# Antibody variants against a Halothiobacillus helix-hairpin-helix protein

The target is the helix-hairpin-helix DNA-binding motif class 1 domain-containing protein from Halothiobacillus, or possibly one domain of it.

Target (residues unprefixed): MNMWIKSLVLIFALGAGSMAYAMDKVNLNTATVTQLESVKGIGPKLAGAIVAYRQAHHGFKSLDELKSVKGIGDKKYVKIKNAFSLGAMKSTKP

Starting Fv (heavy chain H:, light chain L:, each numbered sequentially): VH: EVQLVQSGAEVKKPGESLKISCKGSGYTSTAYFIGWVRQMPGKGLEWMGMIHLRYGYTRYSPSFQGQVTISADKSITTAYLQWSSLKASDTAMYYCARRPHSIGAGGLDPWGQGTLVTVSS VL: DIVMTQTPLSSPVTLGQPASISCRSSQSLVHGNGINYLSWLQQRPGQPPRLLIYKASDRASGVPDRFSGSGAGTDFTLKISRVEAEDVGVYYCMQPKQTPYTFGGGTKVEIK

A model of the two together, with the target as the first chain:
């Protein structure tokens, strides 16, 4: 779905400031595979790799850690890094 | 009820190929890793690597990178460990263990029953 | 790689007496979320390993309360308050904090 259309609909429906802020960045530590795929340059395979890396390392400690995910090199990292933010990982029991 | 069941013991000669399996049951999701652990006779535990059952993402210990192949078939919730050419030094017990999807979970739980691989030189 | 060092290598213990096993890591096992990612495993003779303790101090399901884990950062301890015959085996610490996951060398607990 077109990011421009989603942004306009959400801003119109919920107010510009708050909705724009809610849609600006994808939380790297809580995003689903579907949410990761919304980032330009991230397809299903790479989104799965990001989630798998996140699970193996108990979340990302910095955006630079994206470069440790197989398939994300320096060029791709520079293109995608501004789409992400960090937050606390959700705590779950085994 | 949650179990990992491994394939049976193997007796092989050096140079032969081998693929052993670890099948999970009792889980509602495939969003977890299956890890492989080697235990040489009379020795401790060595983490070989793991695979994410849903996404196929693999990580190998540097000591085992290029020595084995870890793969999976998520449709039957099964992970595999394989050698293209066995050596006598591959004689060991091989365990699989689950790395749960939850962050902070208990490491490796449950464990499979083990697969004894004997390579006679 | 995070190196895990266990002491002692062997712990002969009189039945009913306590045992204490130390594990040291070459790097801190505290993650940015505040959790210490250190597990203890038990391997009874002829059996696969079994999870005893995770997150340094949490007992896995079905593990008796005579087993307790403590410590933080780089220094961790497993204690068995009263050793029973069924506690004979090899105990391993393991860090699931980062790949490659690594184990300590093991501590053999036996009845003397």

All structures and binding outcomes here are computed predictions, not measurements.

## Round 1: glycine in place of H:Ala105

H:Ala105 makes no steady target contact in the starting design, which is the first template. The modelled interface is plausibly as stable after the mutation as before, and alanine stays. Glycine only grazes target His58, while H:Arg99 gains packing against Ala56. The lost methyl group seems to matter little.

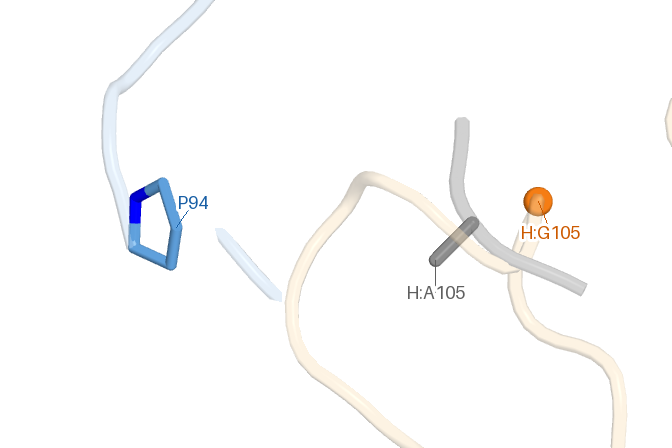
Glycine (new, orange) in place of H:Ala105 (old, gray), with target Pro94 (blue). These views use one predicted model apiece and draw its polar contacts as dashes; the text goes by what most predictions agree on, which may be fewer bonds.

## Round 2: tryptophan in place of H:Ile103

H:Ile103 rests against His58, in a target loop. The predicted interface likely ranks below the template's. The variant cannot be placed reliably, but the indole may be too bulky here.

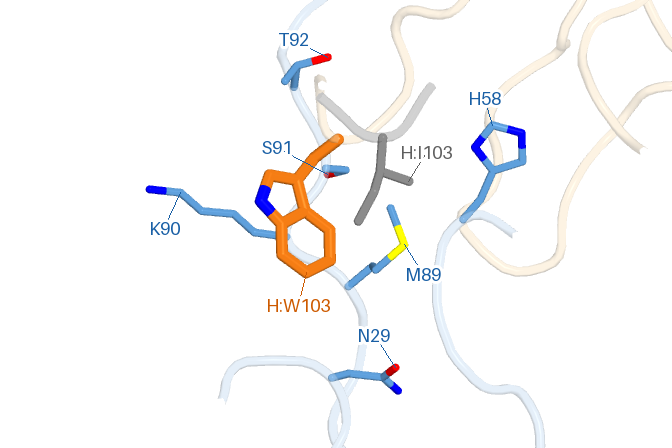
Tryptophan in place of H:Ile103, with target Asn29, His58 and Met89 to Thr92.

## Round 3: valine in place of H:Ile103, histidine in place of L:Tyr37

Both original residues pack against His58. One would expect this variant to bind more weakly than the template. Its contacts are uncertain, though the smaller side chains may cover His58 less well.

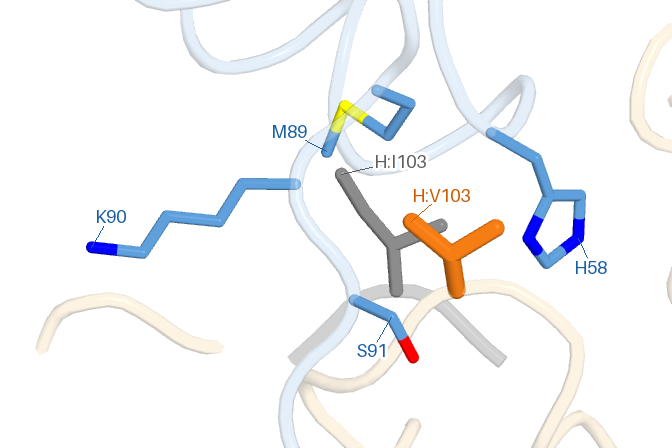
Valine in place of H:Ile103, with target His58 and Met89 to Ser91.

## Round 4: methionine in place of H:Phe33, threonine in place of H:Tyr55, valine in place of H:Ala105

H:Phe33 lies against Ala52 and Ala56, H:Tyr55 covers Val33, Gly48 and Val51, and H:Ala105 has no regular partner. With these mutations installed, the antibody is predicted to be an inferior binder. No dependable structure emerges; losing aromatic rings from this nonpolar helical surface is a possible cause.

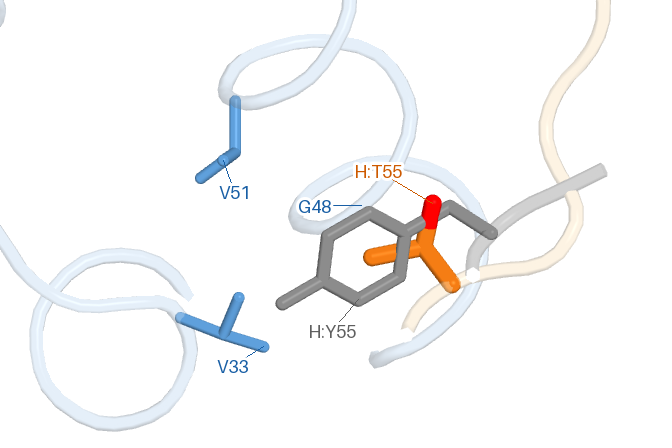
Threonine in place of H:Tyr55, with target Val33, Gly48 and Val51.

## Round 5: threonine in place of H:Ile103, serine in place of L:Lys97

H:Ile103 contacts His58, and L:Lys97 sits near the like-charged Lys61. The modelled interface is plausibly less stable afterward, and its geometry is unresolved. Poorer packing by the small, polar threonine may outweigh any relief of repulsion.

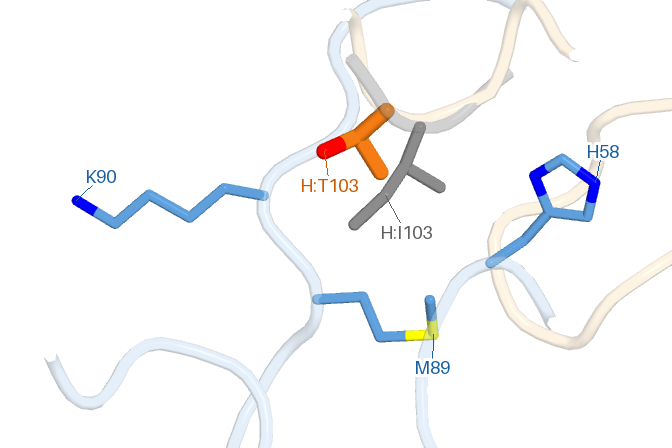
Threonine in place of H:Ile103, with target His58, Met89 and Lys90.

## Round 6: histidine in place of H:Gly104

H:Gly104, in CDR-H3, has no lasting target contact. The predicted interface likely ranks above the template's, and this variant becomes the template. Histidine merely brushes His58, so contacts do not explain the gain; replacing glycine may restrain the loop.

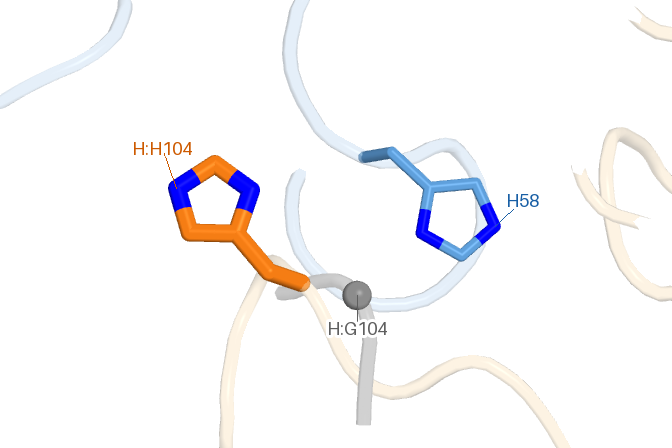
Histidine in place of H:Gly104, with target His58.

## Round 7: phenylalanine in place of both H:Tyr55 and L:Tyr37

H:Tyr55 covers Val33, Gly48 and Val51, while L:Tyr37 meets His58. Weaker binding than the template's is expected. The new contacts are unclear, but since both rings remain, at least one hydroxyl probably matters.

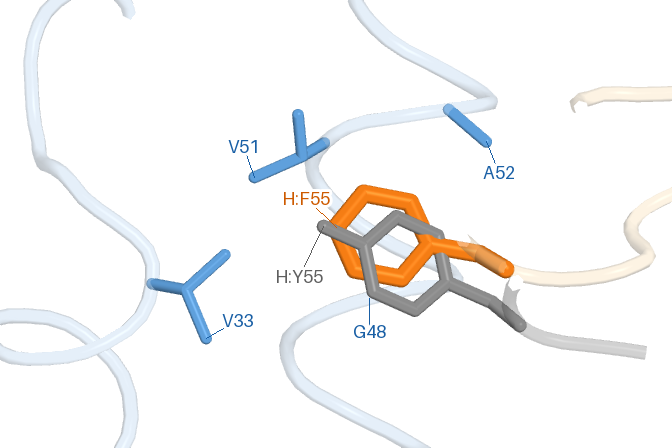
Phenylalanine in place of H:Tyr55, with target Val33, Gly48, Val51 and Ala52.

## Round 8: asparagine in place of H:Ala31, isoleucine in place of L:His31

H:Ala31 scarcely reaches Gln55. L:His31 hydrogen-bonds to the backbone of His57 and His58 and leans on His58. With both mutations installed, the antibody is predicted to be a superior binder and becomes the template. Asparagine hydrogen-bonds to Gln55, while isoleucine packs against His58 and Lys61 without the backbone bonds. The added amide bond to Gln55 may drive the gain, though neither mutation is tested alone.

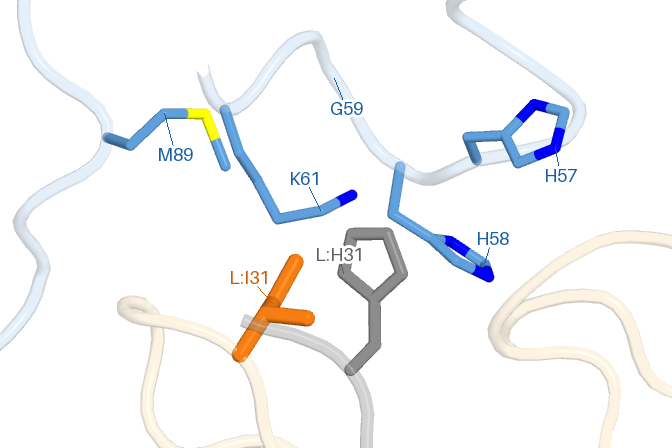
Isoleucine in place of L:His31, with target His57, His58, Gly59 and Lys61.

## Round 9: asparagine in place of H:Arg59, histidine in place of L:Ile31

H:Arg59 lies against Tyr53 and hydrogen-bonds to the Ser68 backbone; L:Ile31 contacts His58 and Lys61. The modelled interface is plausibly more stable, and both mutations carry forward. Asparagine has no steady partner and H:Met50 loses its packing on Ala56, but L:His31 regains its backbone bonds. Those bonds may outweigh the losses, or removing arginine may itself help against this lysine-rich target.

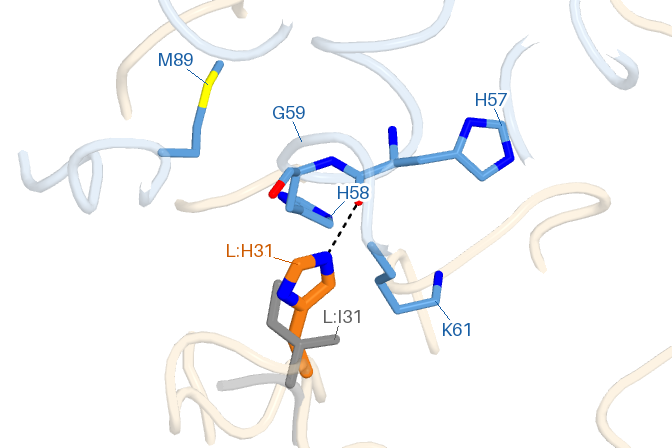
Histidine in place of L:Ile31, with target His57, His58, Gly59 and Lys61.

## Round 10: phenylalanine in place of L:Tyr101

L:Tyr101, in CDR-L3, hydrogen-bonds to the Ala56 backbone. The predicted interface likely falls short of the template's. Phenylalanine only skims Ala56. H:Phe33 gains packing on Gln55, and H:Arg99 and L:Tyr37 gain hydrogen bonds to His58, but these apparently cannot compensate for the missing hydroxyl.

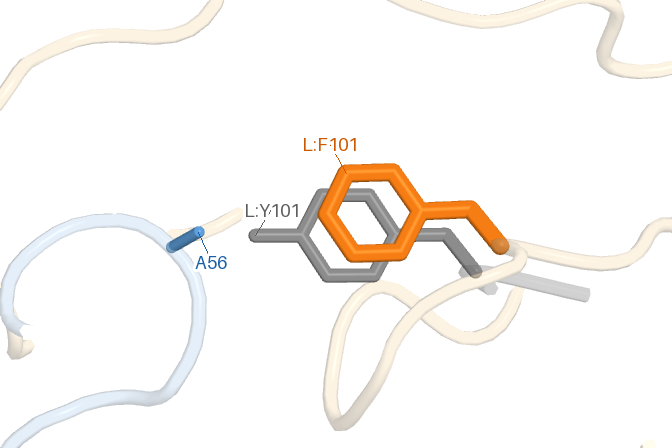
Phenylalanine in place of L:Tyr101, with target Ala56.

## Round 11: tryptophan in place of both H:Tyr55 and L:Lys55

H:Tyr55 occupies the patch around Gly48, and L:Lys55 lies near the similarly charged Lys93. One would expect far weaker binding than the template's. With no trustworthy placement, crowding by either indole is only a tentative explanation.

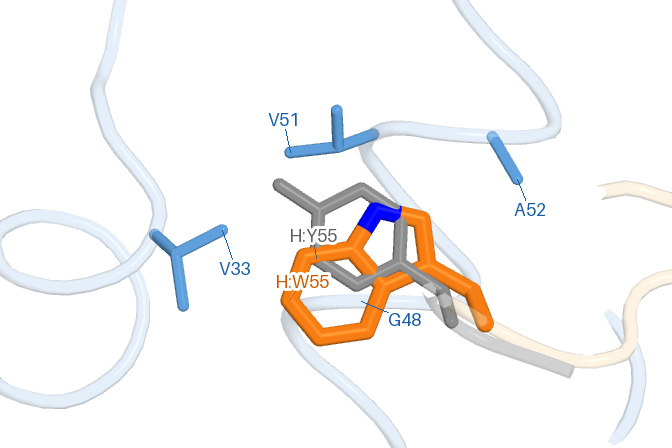
Tryptophan in place of H:Tyr55, with target Val33, Gly48, Val51 and Ala52.

## Round 12: tryptophan in place of H:Phe33, alanine in place of H:Tyr55

H:Phe33 covers Ala52 and Ala56, and H:Tyr55 the Gly48 patch. With these mutations installed, the antibody is predicted to be a greatly inferior binder. Its arrangement is uncertain: alanine may leave the patch bare, and tryptophan may crowd the helix.

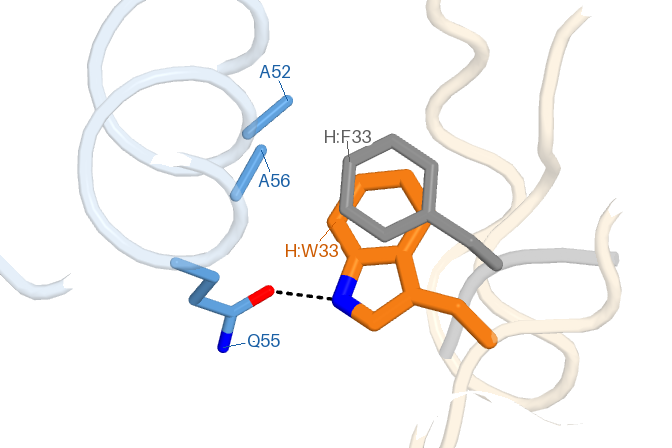
Tryptophan in place of H:Phe33, with target Ala52, Gln55 and Ala56.

## Round 13: aspartate in place of L:Asn33, glutamate in place of L:Lys97

L:Asn33 grazes His58, and L:Lys97 now lightly touches Ala56, His57 and His58. The modelled interface is plausibly much less stable, even though glutamate forms a salt bridge with Lys61. Aspartate hardly reaches Ser91, and the L:Thr99 backbone loses its hydrogen bond to His57. Disturbing that loop, or stripping water from the carboxylates, may cost more than the bridge returns.

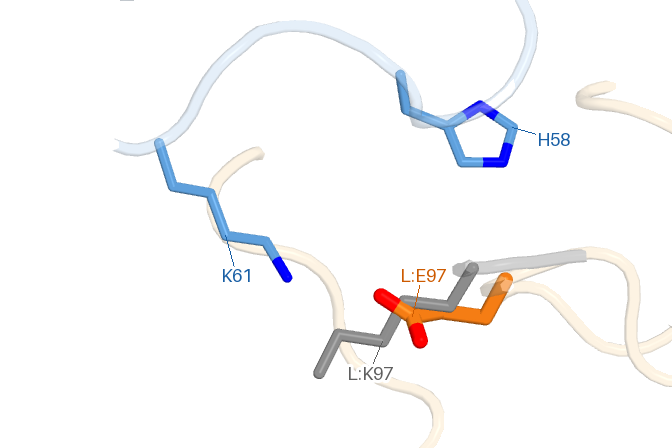
Glutamate in place of L:Lys97, with target His58 and Lys61.

## Round 14: serine in place of H:Tyr55, phenylalanine in place of H:Thr58

In CDR-H2, H:Tyr55 covers the Gly48 patch and H:Thr58 brushes Lys70. The predicted interface likely ranks far below the template's. No reliable contacts can be assigned. Serine probably cannot cover the patch, although phenylalanine may share responsibility.

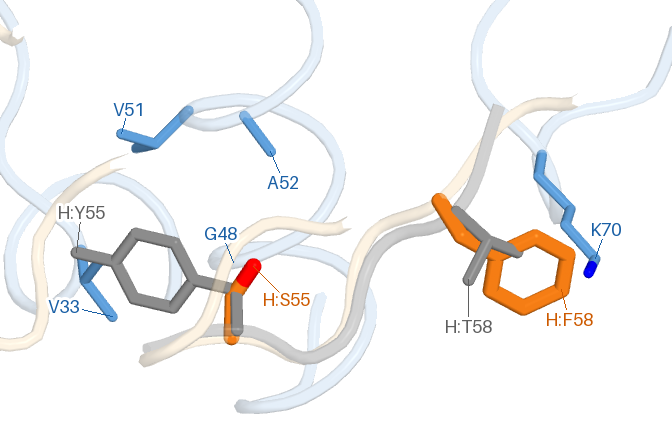
Serine in place of H:Tyr55 and phenylalanine in place of H:Thr58, laid onto the earlier design's pose, with target Val33, Gly48, Val51 and Lys70.

## Round 15: glycine in place of H:His101, aspartate in place of L:Pro96, leucine in place of L:Lys97

H:His101 packs against and hydrogen-bonds to Gln55, the L:Pro96 backbone bonds to His58, and L:Lys97 skims Ala56 to His58. One would expect tighter binding, and this variant becomes the template. Glycine bonds to Gln55 through its backbone, while aspartate and leucine keep their predecessors' contacts. H:Phe33 gains packing on Gln55, H:Ile103 reaches Arg54, and the H:Ala105 backbone bonds to His58. CDR-H3 may settle closer, but no single mutation can be credited.

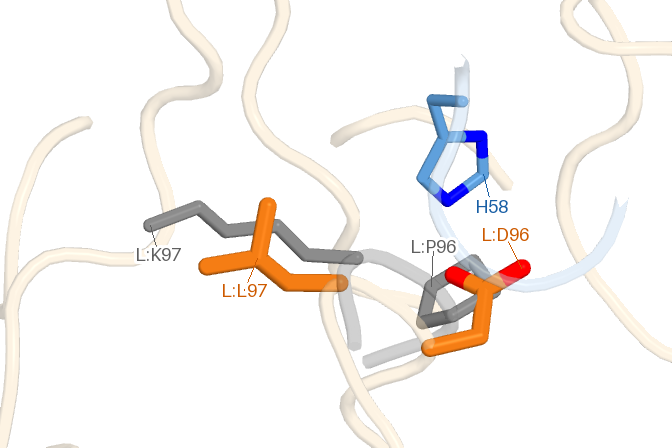
Aspartate in place of L:Pro96 and leucine in place of L:Lys97, with target His58.

## Round 16: asparagine in place of H:Arg99, tyrosine in place of L:Thr99

H:Arg99 hydrogen-bonds to the backbone of Gln55 and Ala56 and rests on Ala56. L:Thr99 packs against His57 and bonds to it through backbone and side chain. With both mutations installed, the antibody is predicted to be a far inferior binder. Its placement is unsettled; asparagine may be too short and tyrosine too large to preserve these bonds.

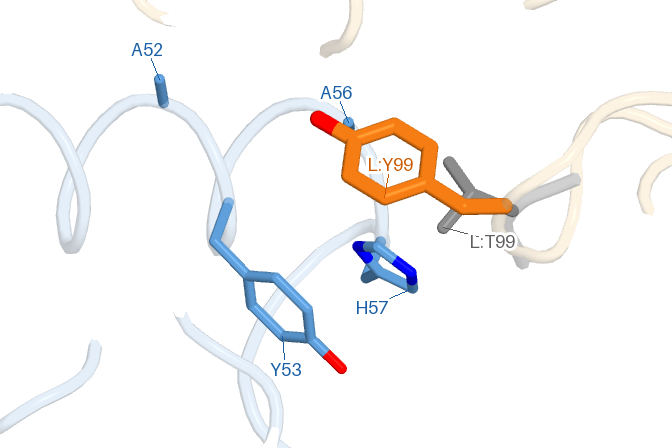
Tyrosine in place of L:Thr99, with target Ala52, Tyr53, Ala56 and His57.

## The resulting design

The round 15 variant is best overall, with a confidently modelled interface predicted to be far better than the start's. It carries H:Asn31, H:Asn59, H:Gly101, H:His104, L:Asp96 and L:Leu97.

Sequence: VH: EVQLVQSGAEVKKPGESLKISCKGSGYTSTNYFIGWVRQMPGKGLEWMGMIHLRYGYTNYSPSFQGQVTISADKSITTAYLQWSSLKASDTAMYYCARRPGSIHAGGLDPWGQGTLVTVSS VL: DIVMTQTPLSSPVTLGQPASISCRSSQSLVHGNGINYLSWLQQRPGQPPRLLIYKASDRASGVPDRFSGSGAGTDFTLKISRVEAEDVGVYYCMQDLQTPYTFGGGTKVEIK

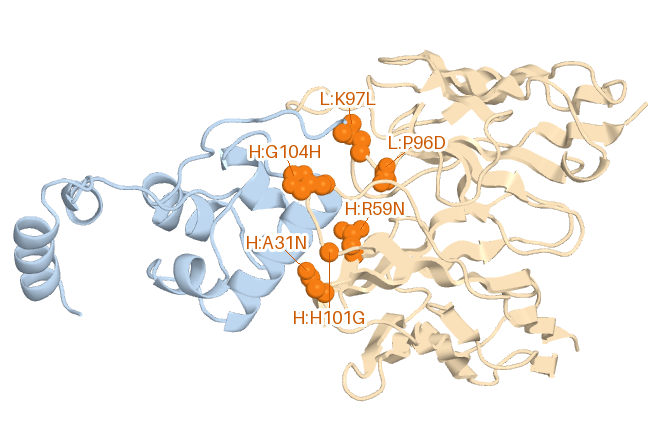
The final complex, with the target pale blue, the binder pale orange and side chains that differ from the start as orange spheres.

## What the predictions favor

On the target's helical face, the predictions favor aromatic rings over small nonpolar residues: H:Phe33 on Ala52 and Ala56, H:Tyr55 on Val33, Gly48 and Val51, and H:Tyr57 on Ala49 and Ala52. Every replacement of H:Tyr55 ranks lower, though always alongside other mutations.

From Gln55 to His58, they favor hydrogen-bonding partners: H:Asn31, H:His52 and the H:Gly101 backbone for Gln55, L:Thr99 for His57, and H:Arg99, L:His31 and L:Tyr101 for the target backbone. H:Ile103 and L:Tyr37 supply aliphatic and aromatic packing around His58.

They disfavor removing the L:Tyr101 hydroxyl or enlarging H:Ile103 to tryptophan. Combined mutations also argue against shrinking H:Ile103, resizing the aromatic contacts, replacing H:Arg99 and L:Thr99 together, or placing acids at both L:33 and L:97, even when a salt bridge results.